Interviewer: The target is an ArsR family DNA-binding transcriptional regulator.

Target sequence: MYARDNVSRATPSQEQPTPAQVEAAVNAFRMLSDGTRLRLMWLVSSGEQDVNTLATAVGAPRPSVSQHLAKLRLAGLVTTRRDGRRVLYRARDSHVRALIAEAVSHADHEISGRPRHD

Starting minibinder: DEEEEAEELAVKAYALFTELLNEEDDDEERDKLKDEAFKLYKELKENFPESEELKQLEEFIKEYFGQ

Folding the sequences together gives this model.
Amino acid sequence: MYARDNVSRATPSQEQPTPAQVEAAVNAFRMLSDGTRLRLMWLVSSGEQDVNTLATAVGAPRPSVSQHLAKLRLAGLVTTRRDGRRVLYRARDSHVRALIAEAVSHADHEISGRPRHD
Amino acid sequence: DEEEEAEELAVKAYALFTELLNEEDDDEERDKLKDEAFKLYKELKENFPESEELKQLEEFIKEYFGQ
Repeated sequence: MYARDNVSRATPSQEQPTPAQVEAAVNAFRMLSDGTRLRLMWLVSSGEQDVNTLATAVGAPRPSVSQHLAKLRLAGLVTTRRDGRRVLYRARDSHVRALIAEAVSHADHEISGRPRHD
Repeated sequence: DEEEEAEELAVKAYALFTELLNEEDDDEERDKLKDEAFKLYKELKENFPESEELKQLEEFIKEYFGQ
């Protein structure tokens, strides 16, 4: 059977999200409200990465990054795959990747829209 | 707050199991990581046996350390 999760379902404009959907979405935003976790999500949205590569990329100690990744996994934002002795992380699905892409795109647009900062 | 306590245990356990997988050269460090990871796993199982966090952690352990 094909996996169809709540994040893939289109919500009509008049239908509100369920309480469970609201809770899950709020939790996702709370996880993403950390700069390191946001950068981790951006990196794993581009492809599978192990913890050592991610730690180097974000400039943080591996144990700290491992805890961030665990939080992201429990929140349903990343999944893992075994590669020998390594754990490879990736964004859970296309909806999560789109969420990250839109967050960064919005931020970039906001910064580009203010060319004079005094 | 049972959900927050289960989550904290699971996060720490996942991190330690992940470090255990990455420790290639130091048998003593691997033993320490293993002991601590399983201690947290047992605490999660004992105190929050019906939690989603425990179910997900057990699936992880089975996949990466099972059999």

Designer: Every structure and outcome here is a prediction, not an experimental measurement.

Interviewer: Could V11T with N22A cost the binder some of its grip?

Designer: No, the predicted grip stays about the same. Binder Thr11 keeps Val11's contact with target Lys71 but loses Gln67 and Ala70. Binder Ala22 rests against target Arg62, which Asn22 only grazes. New links from binder Thr18 to target Tyr89 and binder Glu23 to target Arg62 may offset the losses. The starting design remains the parent, the basis for further mutations.

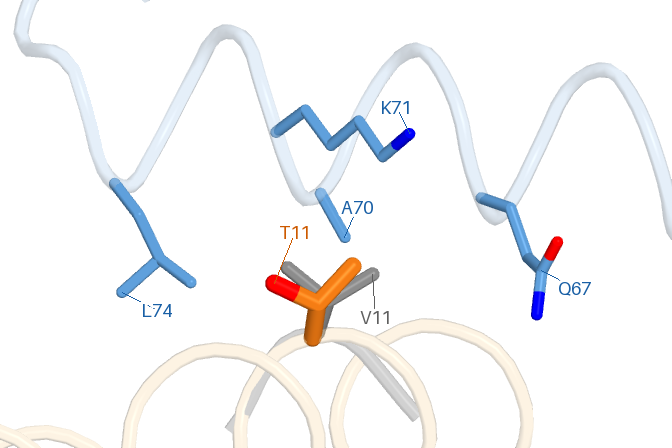
V11T beside target Gln67, Ala70, Lys71 and Leu74, with the old side chain gray, the new one orange and target residues blue. In every panel, a dashed line is a polar contact in that particular model; a bond that most other predictions lack is treated as absent in the text.

Interviewer: Verdict on Y64N?

Designer: Detrimental, by prediction. Tyr64, on the binder's third helix, hydrogen-bonds to target Thr80 and the Arg82 backbone, and lies against Arg82 and Val87. The mutant cannot be placed reliably, perhaps because asparagine lacks the ring's reach.

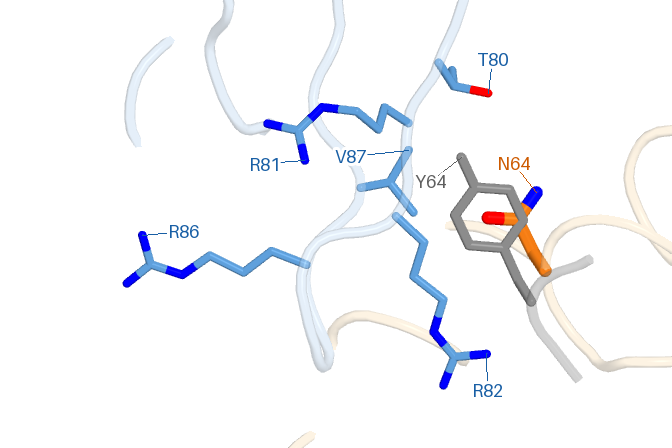
Y64N with target Thr80, Arg82 and Val87.

Interviewer: Does the V11Y mutant hold the target more tightly?

Designer: Seemingly not; its modelled grip loosens. Val11, on the binder's first helix, nestles against target Gln67, Ala70 and Lys71. Tyrosine yields no dependable bound structure and may be too bulky there.

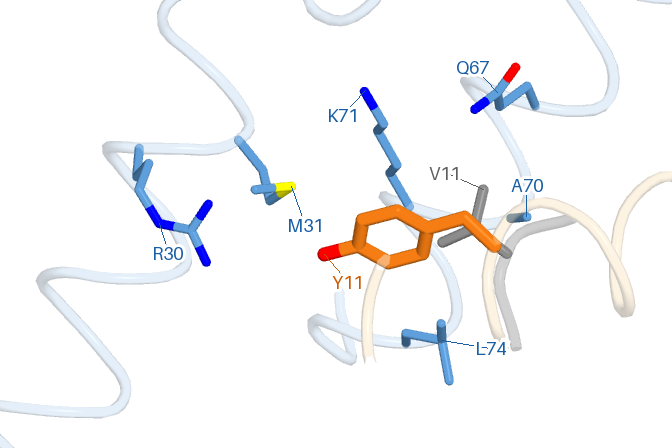
V11Y with target Gln67, Ala70, Lys71 and Leu74.

Interviewer: Explain what E19L does to binding.

Designer: It leaves predicted binding essentially unchanged. Binder Glu19 touches target Pro63, while leucine also reaches Arg62 and Ser66. Polar links form nearby, but binder Phe60 loses target Val87 and binder Tyr64 loses its hydrogen bond to target Arg82, so the changes may cancel.

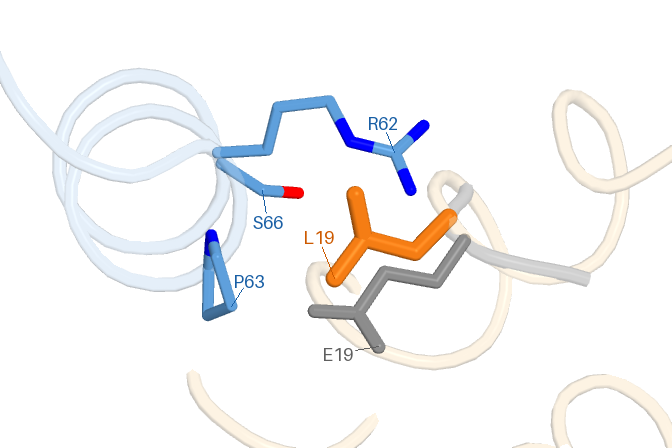
E19L with target Arg62, Pro63 and Ser66.

Interviewer: Does Y64D represent an improvement in binding?

Designer: No, a predicted regression, with no trustworthy placement. Aspartate might seem suited to target Arg82, but it is probably too short to replace tyrosine's packing and its bond to target Thr80.

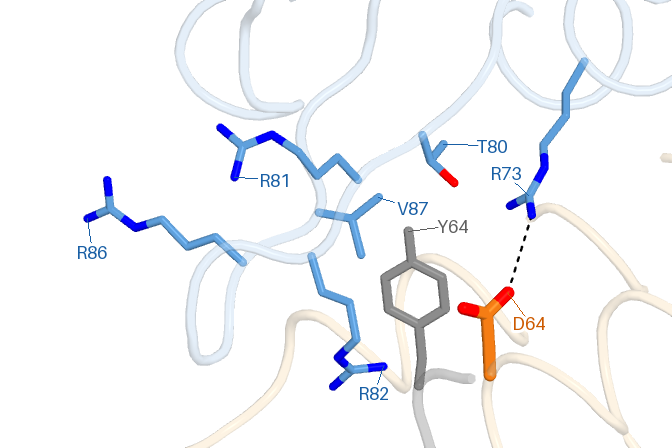
Y64D with target Thr80, Arg81, Arg82 and Val87.

Interviewer: I'm curious whether A15Q with Y64W leaves the target bound more firmly than the parent does.

Designer: No, less firmly in the model, and the arrangement is uncertain. Binder Ala15 sits against target Ser66 and Gln67, where glutamine may crowd, and tryptophan lacks tyrosine's hydroxyl. Either mutation could be responsible.

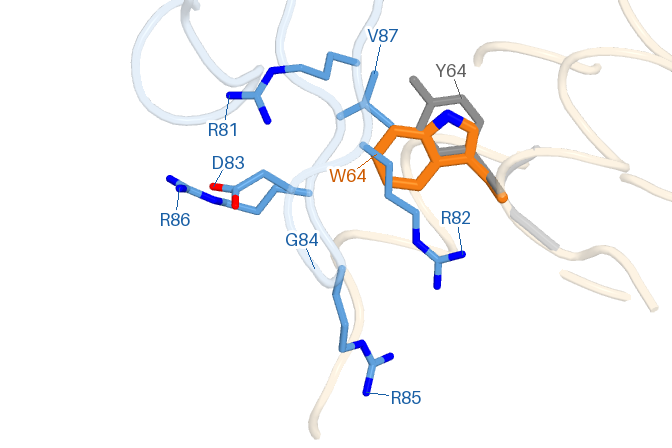
Y64W laid onto the parent's pose, with target Arg81, Arg82 and Val87.

Interviewer: Could Y14W with E19Y cost the binder some grip?

Designer: Yes, the computed grip loosens. In the parent, Tyr14 lies against target Ala70 and Arg73, hydrogen-bonding to the latter, and binder Glu19 meets target Pro63. The larger rings may not fit, but no clear complex emerges and neither can be blamed alone.

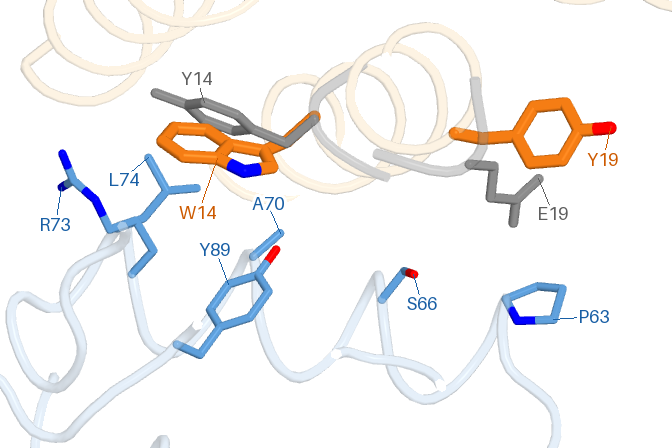
Y14W and E19Y with target Pro63, Ser66, Ala70 and Arg73.

Interviewer: Verdict on Y64E?

Designer: Detrimental in the prediction, with no settled binding geometry. Glutamate reaches farther than aspartate, yet presumably cannot supply the flat surface that tyrosine offers target Arg82.

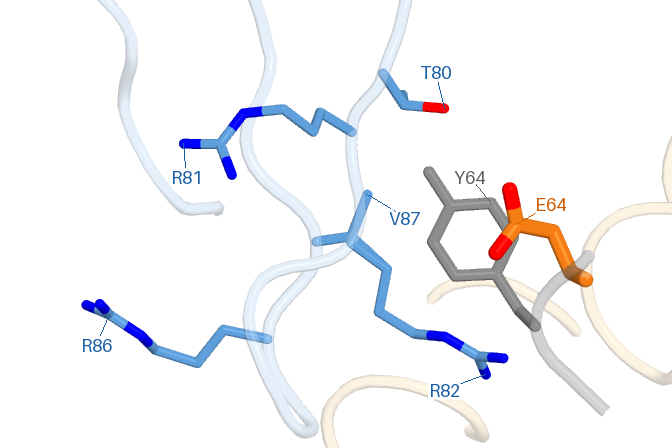
Y64E with target Thr80, Arg82 and Val87.

Interviewer: Does the L21D mutant hold on more tightly?

Designer: Seemingly not; its predicted hold weakens, and its placement is unreliable. Leu21, late in the binder's first helix, only brushes target Arg85 and Val87, so the contacts explain little. A charge there might disturb the binder's own fold.

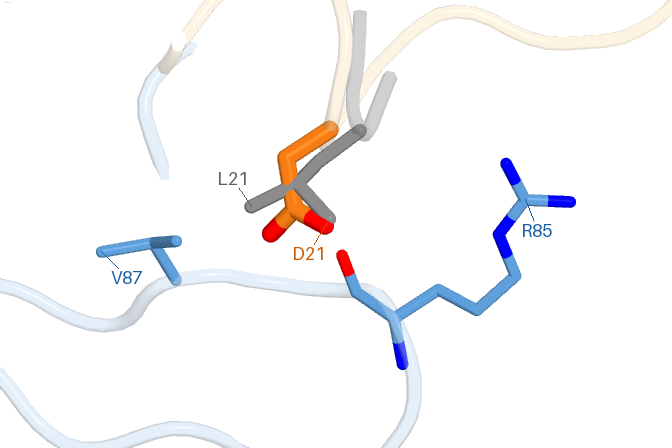
L21D with target Arg85 and Val87.

Interviewer: Explain what E19K does.

Designer: It severely impairs predicted binding. The contact with target Pro63 gives way to an uncertain arrangement. Since leucine is tolerated here, repulsion from target Arg62 is a likelier cause than loss of the acid. The parent is still the starting design.

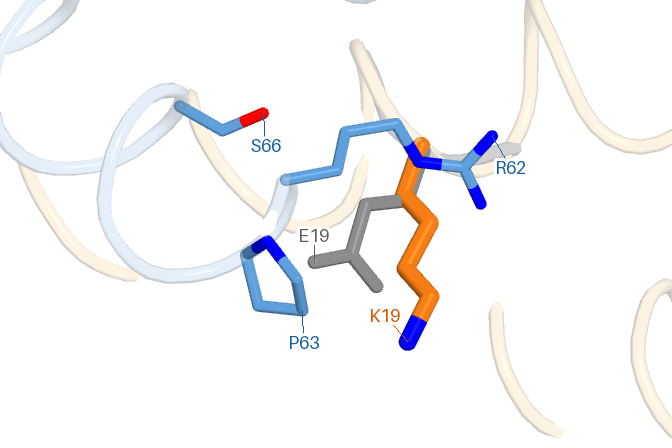
E19K laid onto the parent's pose, with target Arg62, Pro63 and Ser66.

Interviewer: Is Y14L an improvement in binding?

Designer: Yes, a large predicted improvement, and it becomes the parent. Binder Leu14 gives up the hydrogen bond to target Arg73 but keeps touching Ala70 and Arg73 and adds Leu74, suggesting this patch prefers a compact hydrophobic group. Target Val87 also changes partners: it leaves binder Phe60 and Tyr64 for Thr18 and Leu21, and its backbone hydrogen-bonds to binder Asn22.

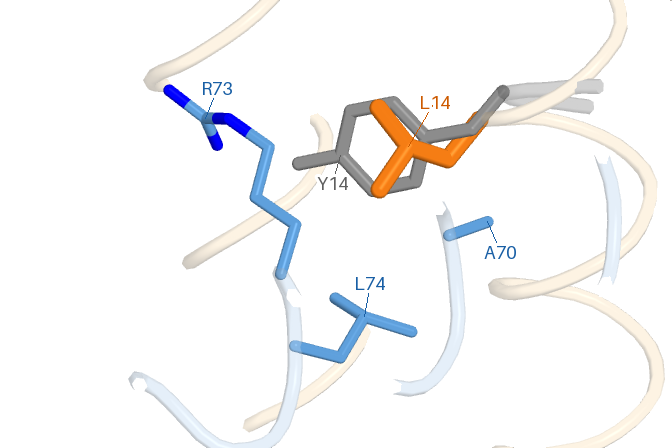
Y14L with target Ala70, Arg73 and Leu74.

Interviewer: Does E19S with E23R leave the target bound more firmly than this parent does?

Designer: No, about as firmly, by prediction. Here binder Glu19 makes a salt bridge to target Arg62 and a hydrogen bond to Ser66, which serine merely skims. In the binder's loop, Glu23 has no steady partner and Arg23 hardly reaches target Arg85. The contacts don't explain why the losses cost so little.

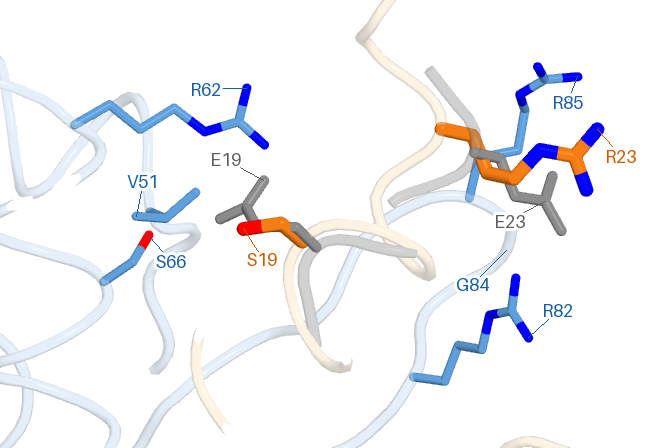
E19S and E23R with target Arg62, Ser66 and Arg85.

Interviewer: Could T18L cost the binder some grip?

Designer: No, the modelled grip tightens. On the binder's first helix, Thr18 touches target Val87, whereas Leu18 settles against target Ala70 and Tyr89. The longer nonpolar chain probably fills the space between the target's helix and strand better. This mutation is carried forward.

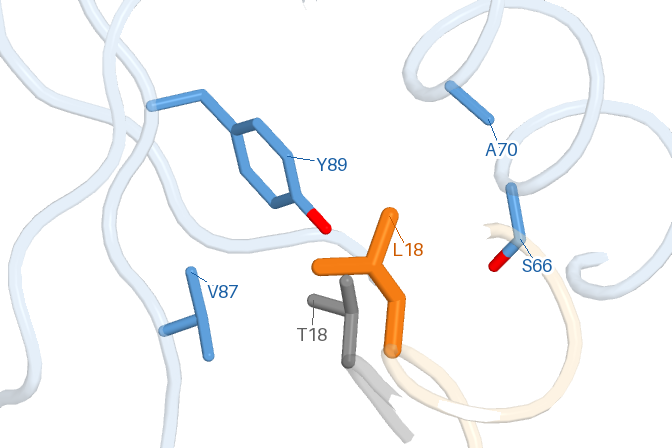
T18L with target Ser66, Ala70, Val87 and Tyr89.

Interviewer: Verdict on Q56T?

Designer: Neutral, as computed, so the parent stays. Gln56, on the binder's third helix, touches target Leu74 and hydrogen-bonds to its backbone; the shorter threonine keeps only the packing. Binder Ala10 also gains target Leu74, perhaps compensating, though loop salt bridges and binder Phe60's contact with target Arg73 disappear.

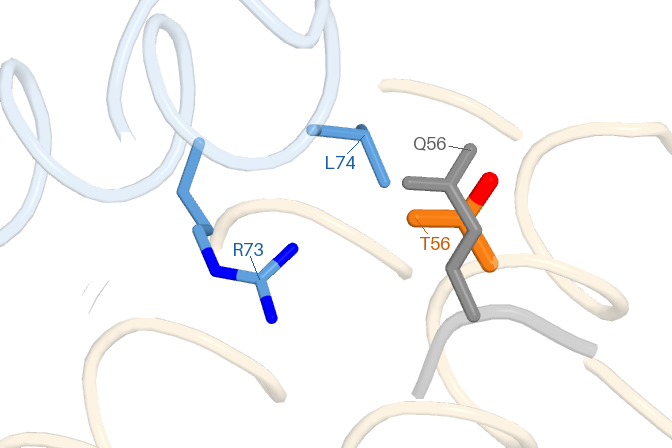
Q56T with target Arg73 and Leu74.

Interviewer: On the current parent, does V11T with N22A hold the target more tightly?

Designer: Seemingly yes, the model says, and both are kept. Binder Thr11 retains target Lys71 but drops Leu74, while binder Ala22 turns a glancing contact with target Arg62 into packing. Binder Glu23 switches its salt bridge from target Arg82 to Arg62, replacing binder Glu24, and the backbone of binder Tyr64 bonds to target Arg82. The same pair is neutral in the starting design, so its value apparently depends on the surroundings.

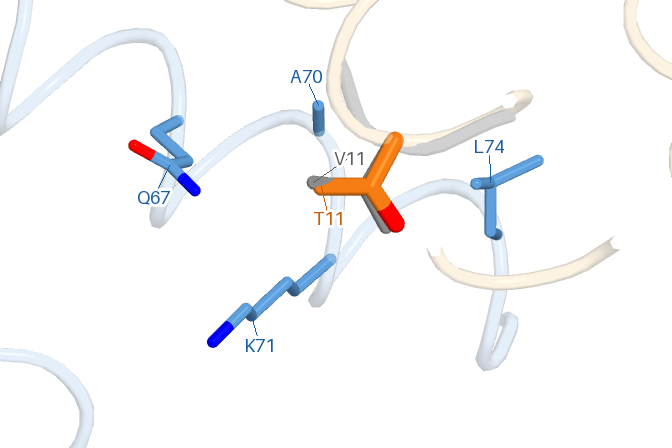
V11T with target Gln67, Ala70, Lys71 and Leu74.

Interviewer: Explain what Y64N does to this parent.

Designer: It greatly impairs predicted binding. Binder Tyr64 hydrogen-bonds with target Thr80, Arg81 and Arg82 and leans on Arg82, while asparagine makes no lasting contact. That suggests the tyrosine anchors the binder to this strand, and it stays.

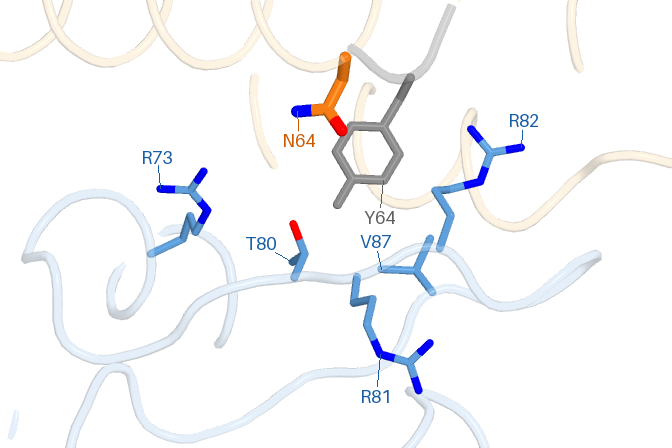
Y64N with target Thr80, Arg81 and Arg82.

Interviewer: Do D1S, A15G and E53Y together improve binding?

Designer: Yes, a predicted improvement, and all are kept. Binder position 1 has no steady target contact either way. Gly15 trades alanine's packing against target Gln67 for a light touch, and the backbone of binder Lys12 now hydrogen-bonds to that glutamine, possibly through a closer approach. On the binder's third helix, Tyr53 reaches target Leu74, where Glu53 has no partner. No single mutation can take the credit.

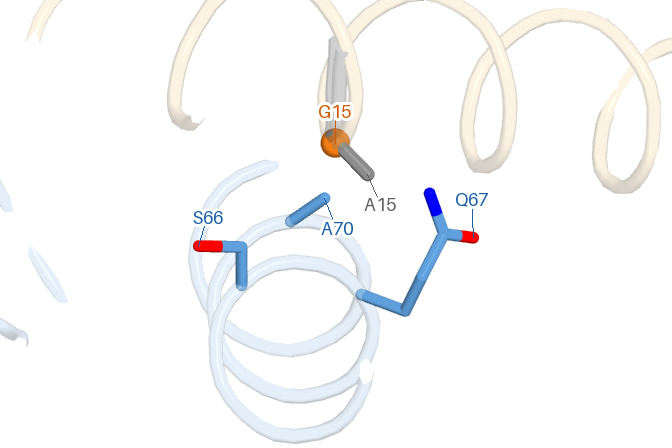
A15G with target Ser66, Gln67 and Ala70.

Interviewer: Which design is best overall?

Designer: That mutant, which is predicted to bind far better than the start. It carries D1S, V11T, Y14L, A15G, T18L, N22A and E53Y.

Its sequence: SEEEEAEELATKALGLFLELLAEEDDDEERDKLKDEAFKLYKELKENFPESEYLKQLEEFIKEYFGQ

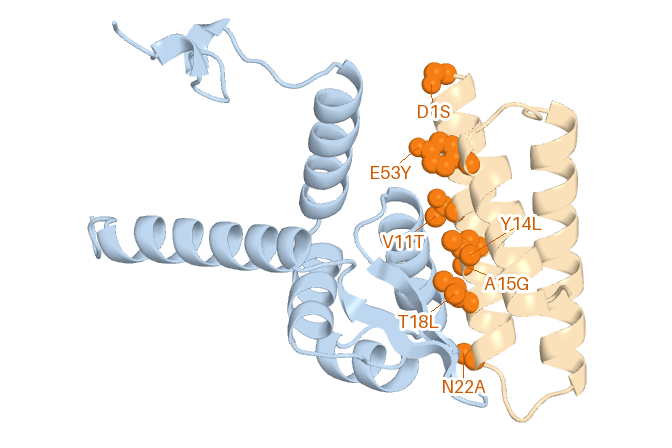
The final complex, with the target pale blue, the binder pale orange and side chains that differ from the start as orange spheres.

Interviewer: What does this target want from a binder?

Designer: The predictions favor leucines at binder positions 14 and 18, covering target Leu69, Ala70, Arg73, Leu74 and Tyr89, and tyrosine at 64 against target Thr80 and Arg82. Around these, binder Leu21 meets target Val87, binder Tyr53 and Gln56 meet target Leu74, and binder Phe60 meets target Arg73. Small residues at binder positions 11, 15 and 22 are favored, though only as parts of combinations. Binder Glu19 and Glu23 pair with target Arg62 but appear replaceable in an earlier parent.

The predictions argue against asparagine or acids at binder position 64, tyrosine at 11, aspartate at 21 and lysine at 19, as well as the bulkier pairs A15Q with Y64W and Y14W with E19Y.